Student: The target is ribosomal protein L38E from Giardia intestinalis: MPNTITEENLMKMIADGRGKRLVVKSYSTGRLQGKVKLKLRTSKYLYTLTVPNADDAKSIVKGCKDKVEVQYVNDSE

The starting antibody Fv is: VH: EVQLVESGGGLVQPGGSLRLSCAASGFSISEDGVHWVRQAPGKGLEWVGWISLELNLIDYADSVKGRFTISADTSKNTAYLQMNSLRAEDTAVYYCARSHNYFDYWGQGTLVTVSS VL: DIQMTQSPSSLSASVGDRVTITCRASQDIDEELAWYQQKPGKAPKLLIYSATTLESGVPSRFSGSGSGTDFTLTISSLQPEDFATYYCQQYDDTPLTFGQGTKVEIK

Predicted starting complex, target first:
């Protein structure tokens, strides 16, 4: 999946300083309801990890928030 | 200069197999992903699947999953699409294209015709 | 899957006209949208990515706008070489999906 990476790859990219911004997008409706996308924006590409719930997202963000700017958003429906 | 060149298209009977090649130059397939996108005659564009050696990922559209296999040979800087159990609805021009998200470079396409 | 719906399916316009093509996503895709131009017998060519960013070498008469679910490609002054079919493509989620295309014919 071109917009999906593993948690391991995401954390490695952030640790290597490749990310400019990590967008944490929560979904309250639709097919992704209850899920969270972690979108790593880099200078060239977007890398996305989808997690099943907010607790998983919090755990990942805790591990990387001091290494990359984090932005929280919700779906706009 | 970035180029992608597809080859291997042709006429094949239903249930048959065909292997397409995507020879890349001007970039390394170890660093940028390669996608396969097809277009049936007179129709729109349909994503088939991709390989990213950087991310160690291979994925497919549901319509081809289990029948098509994407692979790569870094020594030749070439990606492959192995198509098995071909059906009439697989008839299309097959493009390979570069990038992880959107497709900044495309090959010229190779025609695959699946017909009795 | 994220469905992309383009409007109109086809249009005819004169050289110099402003042309607007719309693309609607079945769910919020932020700005993860690209536009392509395809001429008969040729591969598609990237025009715009991230909804609004013009690809290098693309004429400035092309512009993109929108975010979320509603997106627009505008050609400010149509030229004879702009005769083509235009596609939007989302890259927010797999499978990557395209709009059905908009055929632009020059009068």
């Amino acid at each position: 999946m071109p917009n999906t990476i593993t948690e391991e790859n995401l954390m490695k990219m952030i640790a290597d300083g490749r990310g400019k911004r990590l967008v944490v997008k929560s979904y309250s409706t639709g097919r992704l309801q209850g899920k969270v996308k972690l979108k790593l924006r880099t200078s060239k590409y977007l890398y996305t990890l989808t997690v099943p719930n907010a607790d998983d997202a919090k755990s990942i963000v805790k591990g990387c928030k001091d290494k990359v700017e984090v932005q929280y958003v919700n779906d706009s429906e | 200069e970035v180029q992608l060149v597809e080859s291997g298209g042709g006429l094949v009977q239903p249930g048959g197999s065909l292997r397409l090649s995507c020879a890349a130059s001007g970039f390394s397939i170890s660093e940028d992903g390669v996608h396969w996108v097809r277009q049936a005659p007179g129709k729109g564009l349909e994503w088939v699947g991709w390989i990213s050696l950087e991310l160690n990922l291979i994925d497919y559209a549901d319509s081809v999953k289990g029948r098509f296999t994407i692979s790569a040979d870094t020594s030749k800087n070439t990606a492959y699409l192995q198509m098995n159990s071909l059906r009439a609805e697989d008839t299309a021009v097959y493009y390979c294209a570069r990038s992880h998200n959107y497709f900044d470079y495309w090959g010229q396409g190779t025609l695959v015709t699946v017909s009795s | 899957d994220i469905q992309m719906t383009q409007s109109p399916s086809s249009l005819s316009a004169s050289v110099g006209d402003r042309v607007t093509i719309t693309c609607r996503a079945s769910q919020d895709i932020d700005e993860e949208l690209a536009w392509y131009q395809q001429k008969p017998g040729k591969a598609p060519k990237l025009l715009i990515y991230s909804a609004t960013t013009l690809e290098s070498g693309v004429p400035s008469r092309f512009s993109g706008s929108g975010s979320g679910t509603d997106f627009t490609l505008t050609i400010s002054s149509l030229q004879p070489e702009d005769f083509a079919t235009y596609y939007c493509q989302q890259y927010d989620d797999t499978p990557l999906t395209f709009g059905q295309g908009t055929k632009v014919e020059i009068k």

How does it sit?

Tutor: All structures and binding effects here are a model's plausible guesses, not measurements. Numbering is sequential along each chain; H: and L: mark the antibody's heavy and light chains, and unprefixed residues are the target's. Acidic light-chain loops face K25, K37, K39 and R41 on the target's strands. CDR-H3 lies against Y45, L46 and Y47, while CDR-H2 covers the N-terminal stretch and reaches R18.

Student: What does H:W50->N/L:D93->K do?

Tutor: Predicted affinity decreases sharply, and no reliable pose emerges. H:W50 in CDR-H2 rests on M1 and P2, and L:D93 in CDR-L3 pairs with K37. Losing the ring or putting lysine beside lysine could each be responsible.

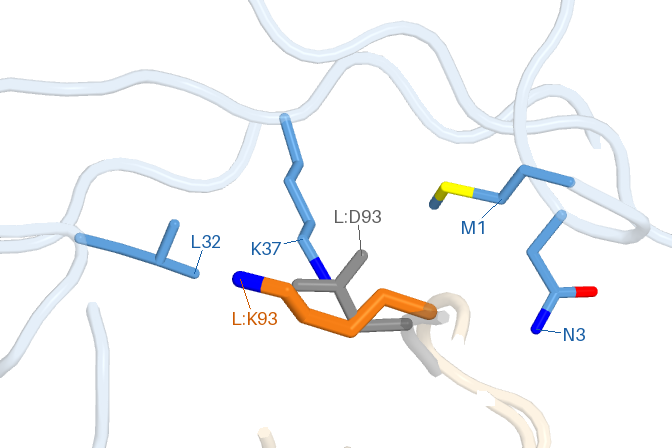
L:D93->K laid onto the earlier pose near M1, N3, L32 and K37, with the old side chain gray, the new orange and the target blue. In every panel, a dashed line is a polar contact in that particular model; the text follows the consensus of the predictions, so the two can differ.

Student: And H:L57->M, in CDR-H2?

Tutor: The predicted effect is neutral, so the start remains the incumbent, our running best. Methionine keeps leucine's packing on T4 and adds M1; either hydrophobic side chain seems to serve.

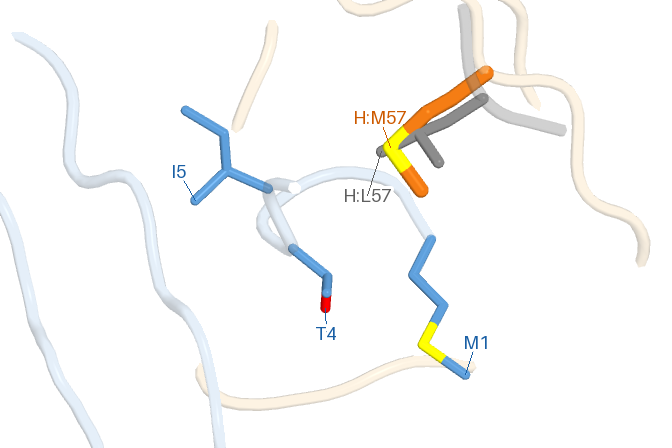
H:L57->M with M1, T4 and I5.

Student: What about H:S99->G/L:T94->Q?

Tutor: Predicted affinity increases, making this the incumbent. In CDR-H3, serine packs against and hydrogen-bonds to Y45, which glycine only grazes. In CDR-L3, glutamine keeps threonine's contact with P2 but loses M1. These losses don't explain the gain. Glycine may let its loop settle differently, but neither swap is tested alone.

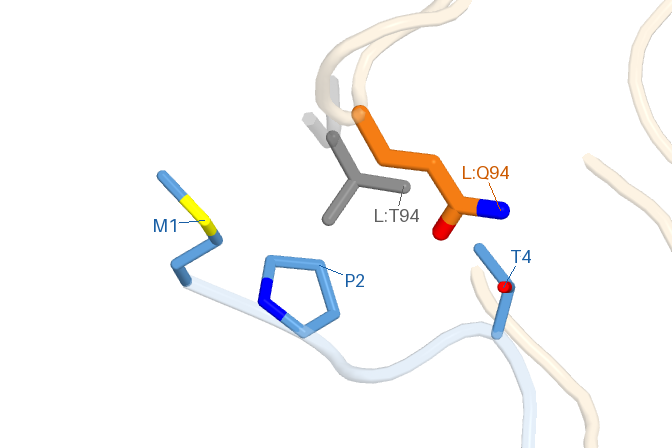
L:T94->Q with M1, P2 and T4.

Student: How does H:E31->D fare?

Tutor: Predicted affinity holds level, and the swap is dropped. This CDR-H1 position keeps its charge, and neither acid makes lasting contact with the target.

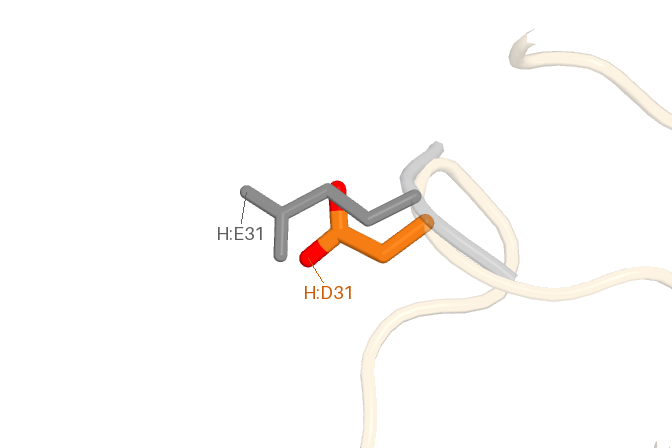
H:E31->D, with no target residue close enough to draw.

Student: And H:L53->P?

Tutor: The predicted effect is negligible, so the incumbent stays. Neither residue engages the target from this CDR-H2 position, although nearby H:L57 gains packing on I5. The loop apparently tolerates proline's rigidity.

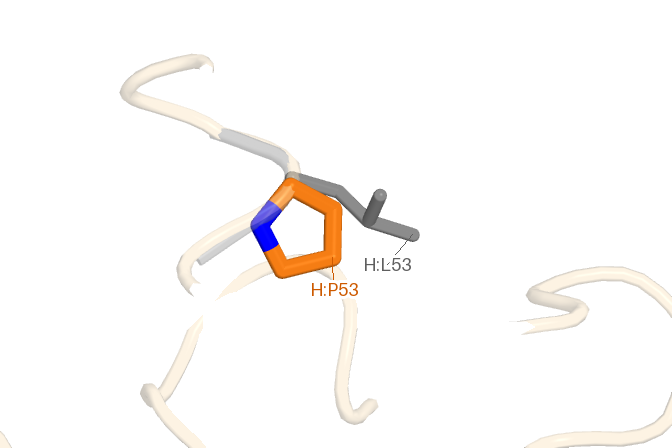
H:L53->P, with no target residue in drawing range.

Student: What happens with H:G99->M/L:Q94->T?

Tutor: The predicted effect is strongly negative, with no dependable pose. Threonine at L:94 already sits comfortably on P2 in the starting design, so suspicion falls on methionine, which may be too bulky for glycine's place beside Y45.

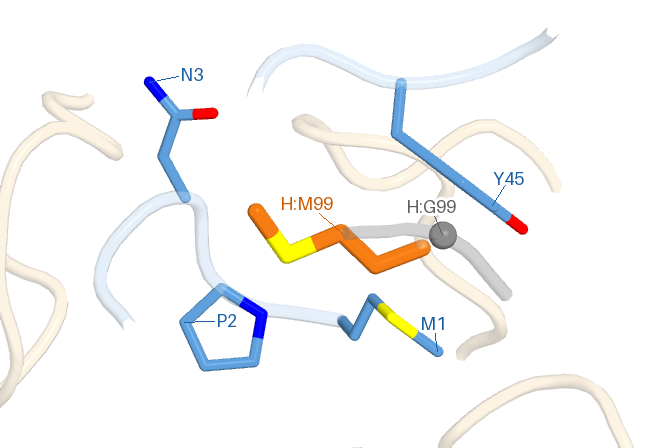
H:G99->M with M1, P2, N3 and Y45.

Student: What of H:E54->T/L:E32->P?

Tutor: Predicted affinity decreases. Threonine gives up CDR-H2's salt bridge to R18. Proline in CDR-L1 still touches L46 but cannot pair with K39 and R41, and L:D30 also loses K25. Both swaps strip acids from a basic surface, a likely cost that I can't divide between them.

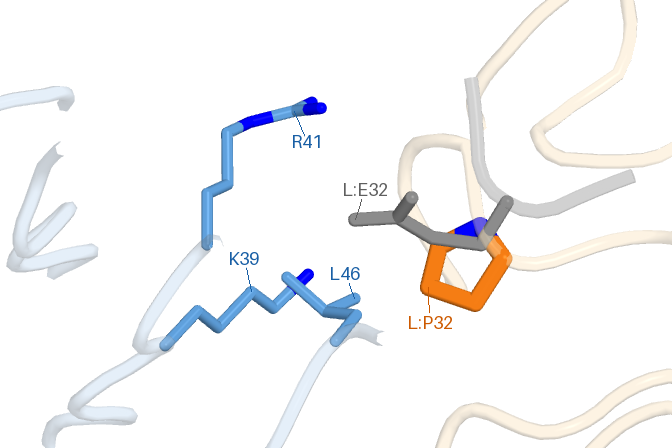
L:E32->P with K39, R41 and L46.

Student: And L:L96->Y, in CDR-L3?

Tutor: Here the predicted effect is positive, and the swap joins the incumbent. Leucine has no stable target contact by this point, and tyrosine just brushes T4. The larger ring may fill space or support neighbouring loops; so light a touch explains little.

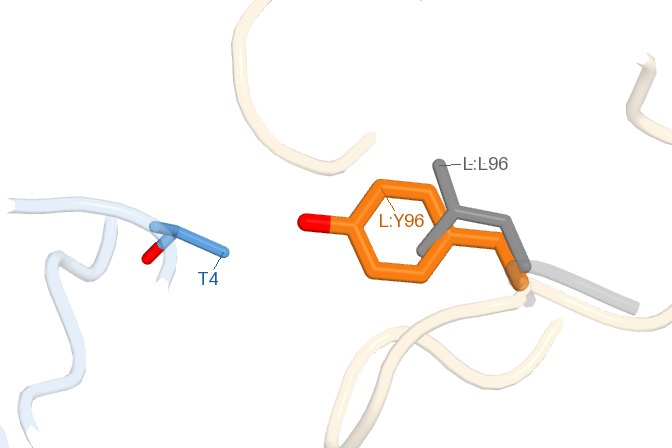
L:L96->Y with T4.

Student: What does H:S28->T/H:L57->Q give?

Tutor: A decrease in predicted affinity. H:28 in CDR-H1 stays clear of the target either way. Glutamine trades leucine's packing on T4 and I5 for hydrogen bonds to the N3 and T4 backbone. Meanwhile H:H100 loses hydrogen bonds to T4 and L46, and H:N101 stops packing on L46.

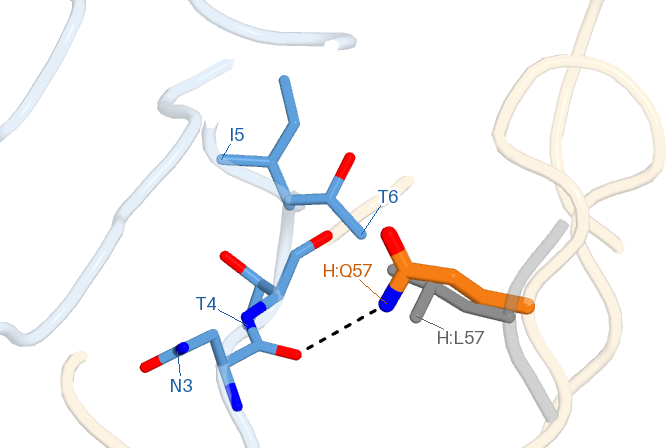
H:L57->Q with N3, T4, I5 and T6.

Student: And H:L57->Q alone?

Tutor: Predicted affinity decreases steeply. Glutamine now packs on I5 and T6 and hydrogen-bonds to N9 and the T6 backbone, but the same CDR-H3 contacts vanish. Its new bonds apparently don't repay that disturbance. The contacts leave unclear why the previous round is milder.

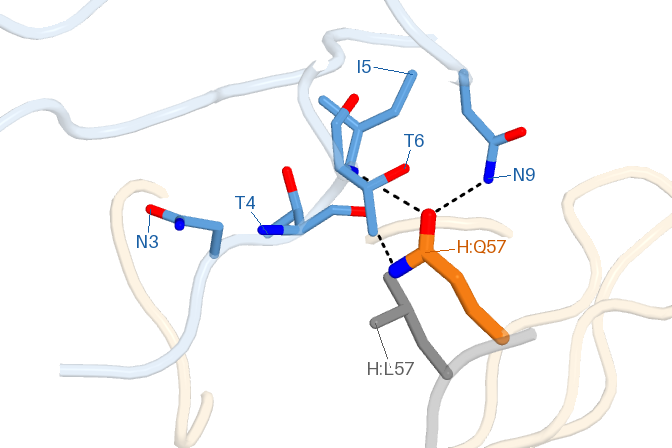
H:L57->Q with N3, T4, I5, T6 and N9.

Student: What about H:R98->G?

Tutor: The predicted effect is negative. That removes a positive charge near K44, and H:D104 gains a hydrogen bond to Y45, so the contacts would suggest otherwise. Perhaps arginine supports the base of CDR-H3 in a way glycine cannot.

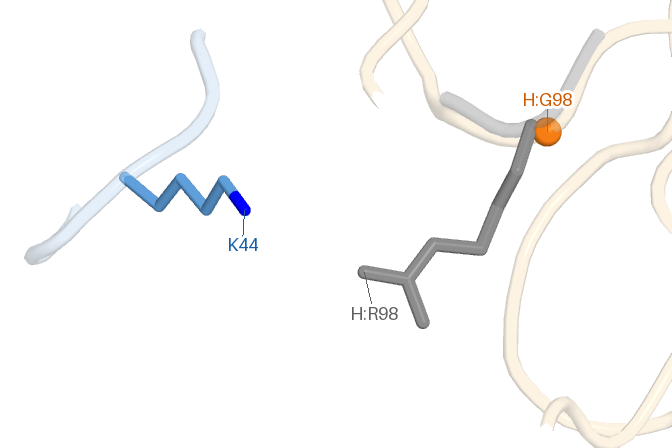
H:R98->G with K44.

Student: How about H:L57->Q/H:Y102->F?

Tutor: Predicted affinity is essentially unchanged, and the incumbent stands. Glutamine bonds to the N3 and I5 backbone, while H:H100 loses its hydrogen bonds to T4. In CDR-H3, phenylalanine gives up tyrosine's bond to the K44 backbone but packs on both K44 and Y45. K44 also gains L:Y49 packing and an L:E55 salt bridge, and is no longer near H:R98. Compared with glutamine alone, phenylalanine appears to offset a large penalty.

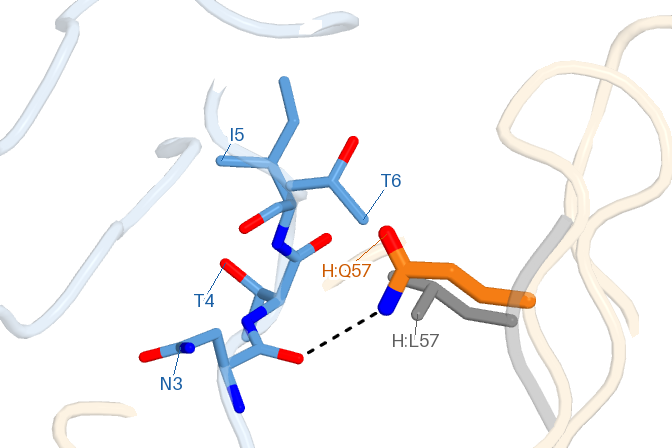
H:L57->Q with N3, T4, I5 and T6.

Student: And H:N101->K/L:D28->N?

Tutor: The predicted effect is severely negative, leaving no trustworthy pose. H:N101 in CDR-H3 fits against L46 and bonds to its backbone; L:D28 in CDR-L1 pairs with K25 and bonds to S76. Adding a long cation and removing an acid both plausibly suit this basic face poorly.

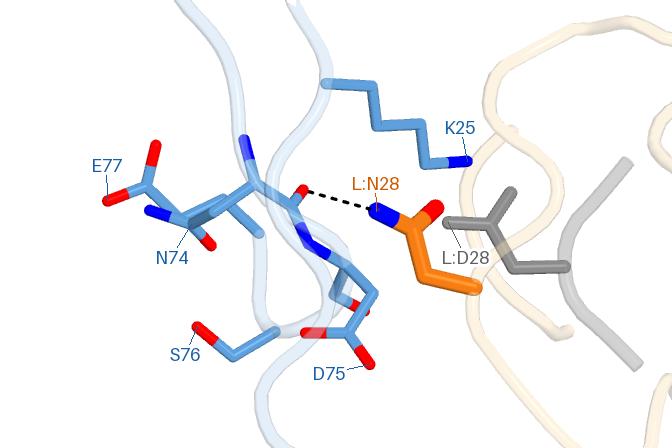
L:D28->N with K25, N74, D75, S76 and E77.

Student: What comes of H:H100->Y/L:D92->Y?

Tutor: A large decrease in predicted affinity, with a shifted pose. At H:100, tyrosine still packs on Y45 and Y47 and reaches I5 and T48, but loses histidine's hydrogen bonds to T4 and L46. At L:92 in CDR-L3, tyrosine meets Y27, L32 and K37 but forfeits salt bridges to K37 and K39. The extra aromatic packing seems a poor substitute for those polar links.

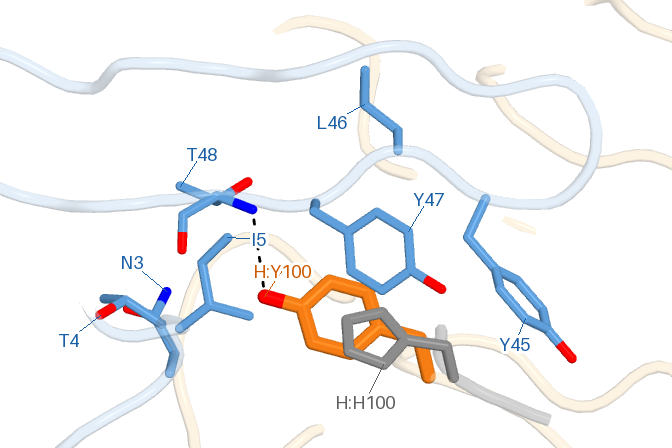
H:H100->Y with T4, I5, Y45, L46, Y47 and T48.

Student: And H:G99->R/H:Y102->R?

Tutor: Predicted affinity decreases drastically, and the model finds no convincing pose. One arginine replaces the tiny glycine beside Y45, the other the ring lying on Y45. Crowding and repulsion from K44 are both plausible.

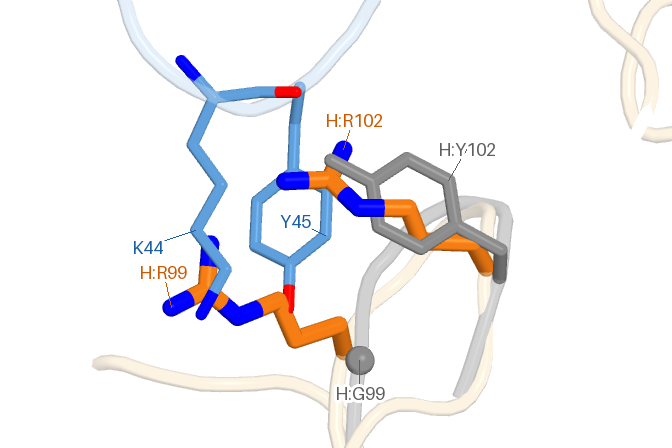
H:G99->R/H:Y102->R laid onto the earlier pose near K44 and Y45.

Student: What about H:V34->L/H:Y102->F?

Tutor: The predicted effect is positive, giving a new incumbent. H:34 in CDR-H1 makes no lasting target contact with either side chain. Phenylalanine again exchanges the backbone bond for packing on K44 while keeping Y45, and K44 again meets L:Y49 and L:E55 and leaves H:R98. That repetition points toward phenylalanine, though an internal contribution from leucine remains possible.

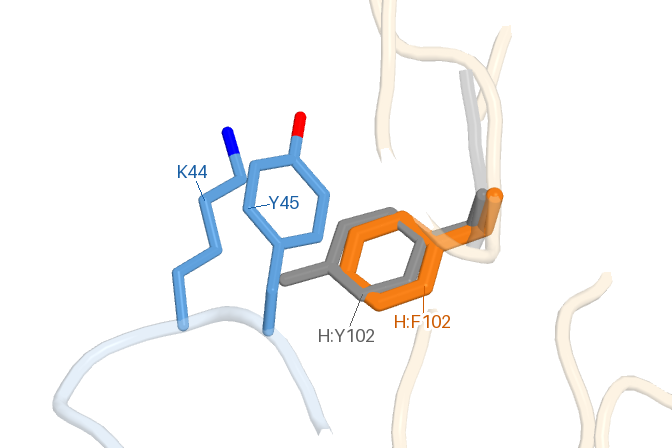
H:Y102->F with K44 and Y45.

Student: Which design is best overall?

Tutor: That one, carrying H:V34->L/H:S99->G/H:Y102->F/L:T94->Q/L:L96->Y. Its predicted affinity is far above the start's, and its interface is modelled with confidence. The sequence is: VH: EVQLVESGGGLVQPGGSLRLSCAASGFSISEDGLHWVRQAPGKGLEWVGWISLELNLIDYADSVKGRFTISADTSKNTAYLQMNSLRAEDTAVYYCARGHNFFDYWGQGTLVTVSS VL: DIQMTQSPSSLSASVGDRVTITCRASQDIDEELAWYQQKPGKAPKLLIYSATTLESGVPSRFSGSGSGTDFTLTISSLQPEDFATYYCQQYDDQPYTFGQGTKVEIK

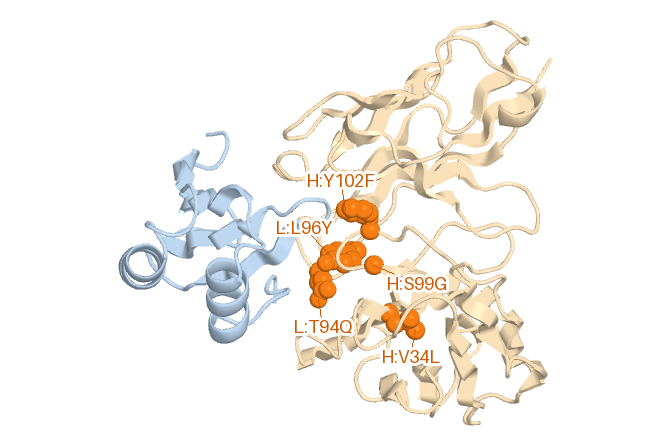
The final complex, target pale blue and binder pale orange, with side chains that differ from the start as orange spheres.

Student: So what does this target want?

Tutor: The predictions favor acids facing its basic residues: L:D28, L:D30, L:E31, L:E32 and L:D92 around K25, K37, K39 and R41, L:D93 at R31, H:E54 at R18, and L:E55 and H:D104 at K44. They favor hydrophobic side chains at H:55 and H:57 over T4, I5 and Y47, and tyrosine at L:96. In CDR-H3, they favor keeping H:R98, a tiny H:99, the hydrogen bonds of H:H100 and H:N101 to the L46 backbone, and phenylalanine at H:102 against K44 and Y45.

They disfavor glutamine at H:57 and, judging only from paired swaps, bulk at H:99, new positive charges at the interface and loss of the salt-bridging acids.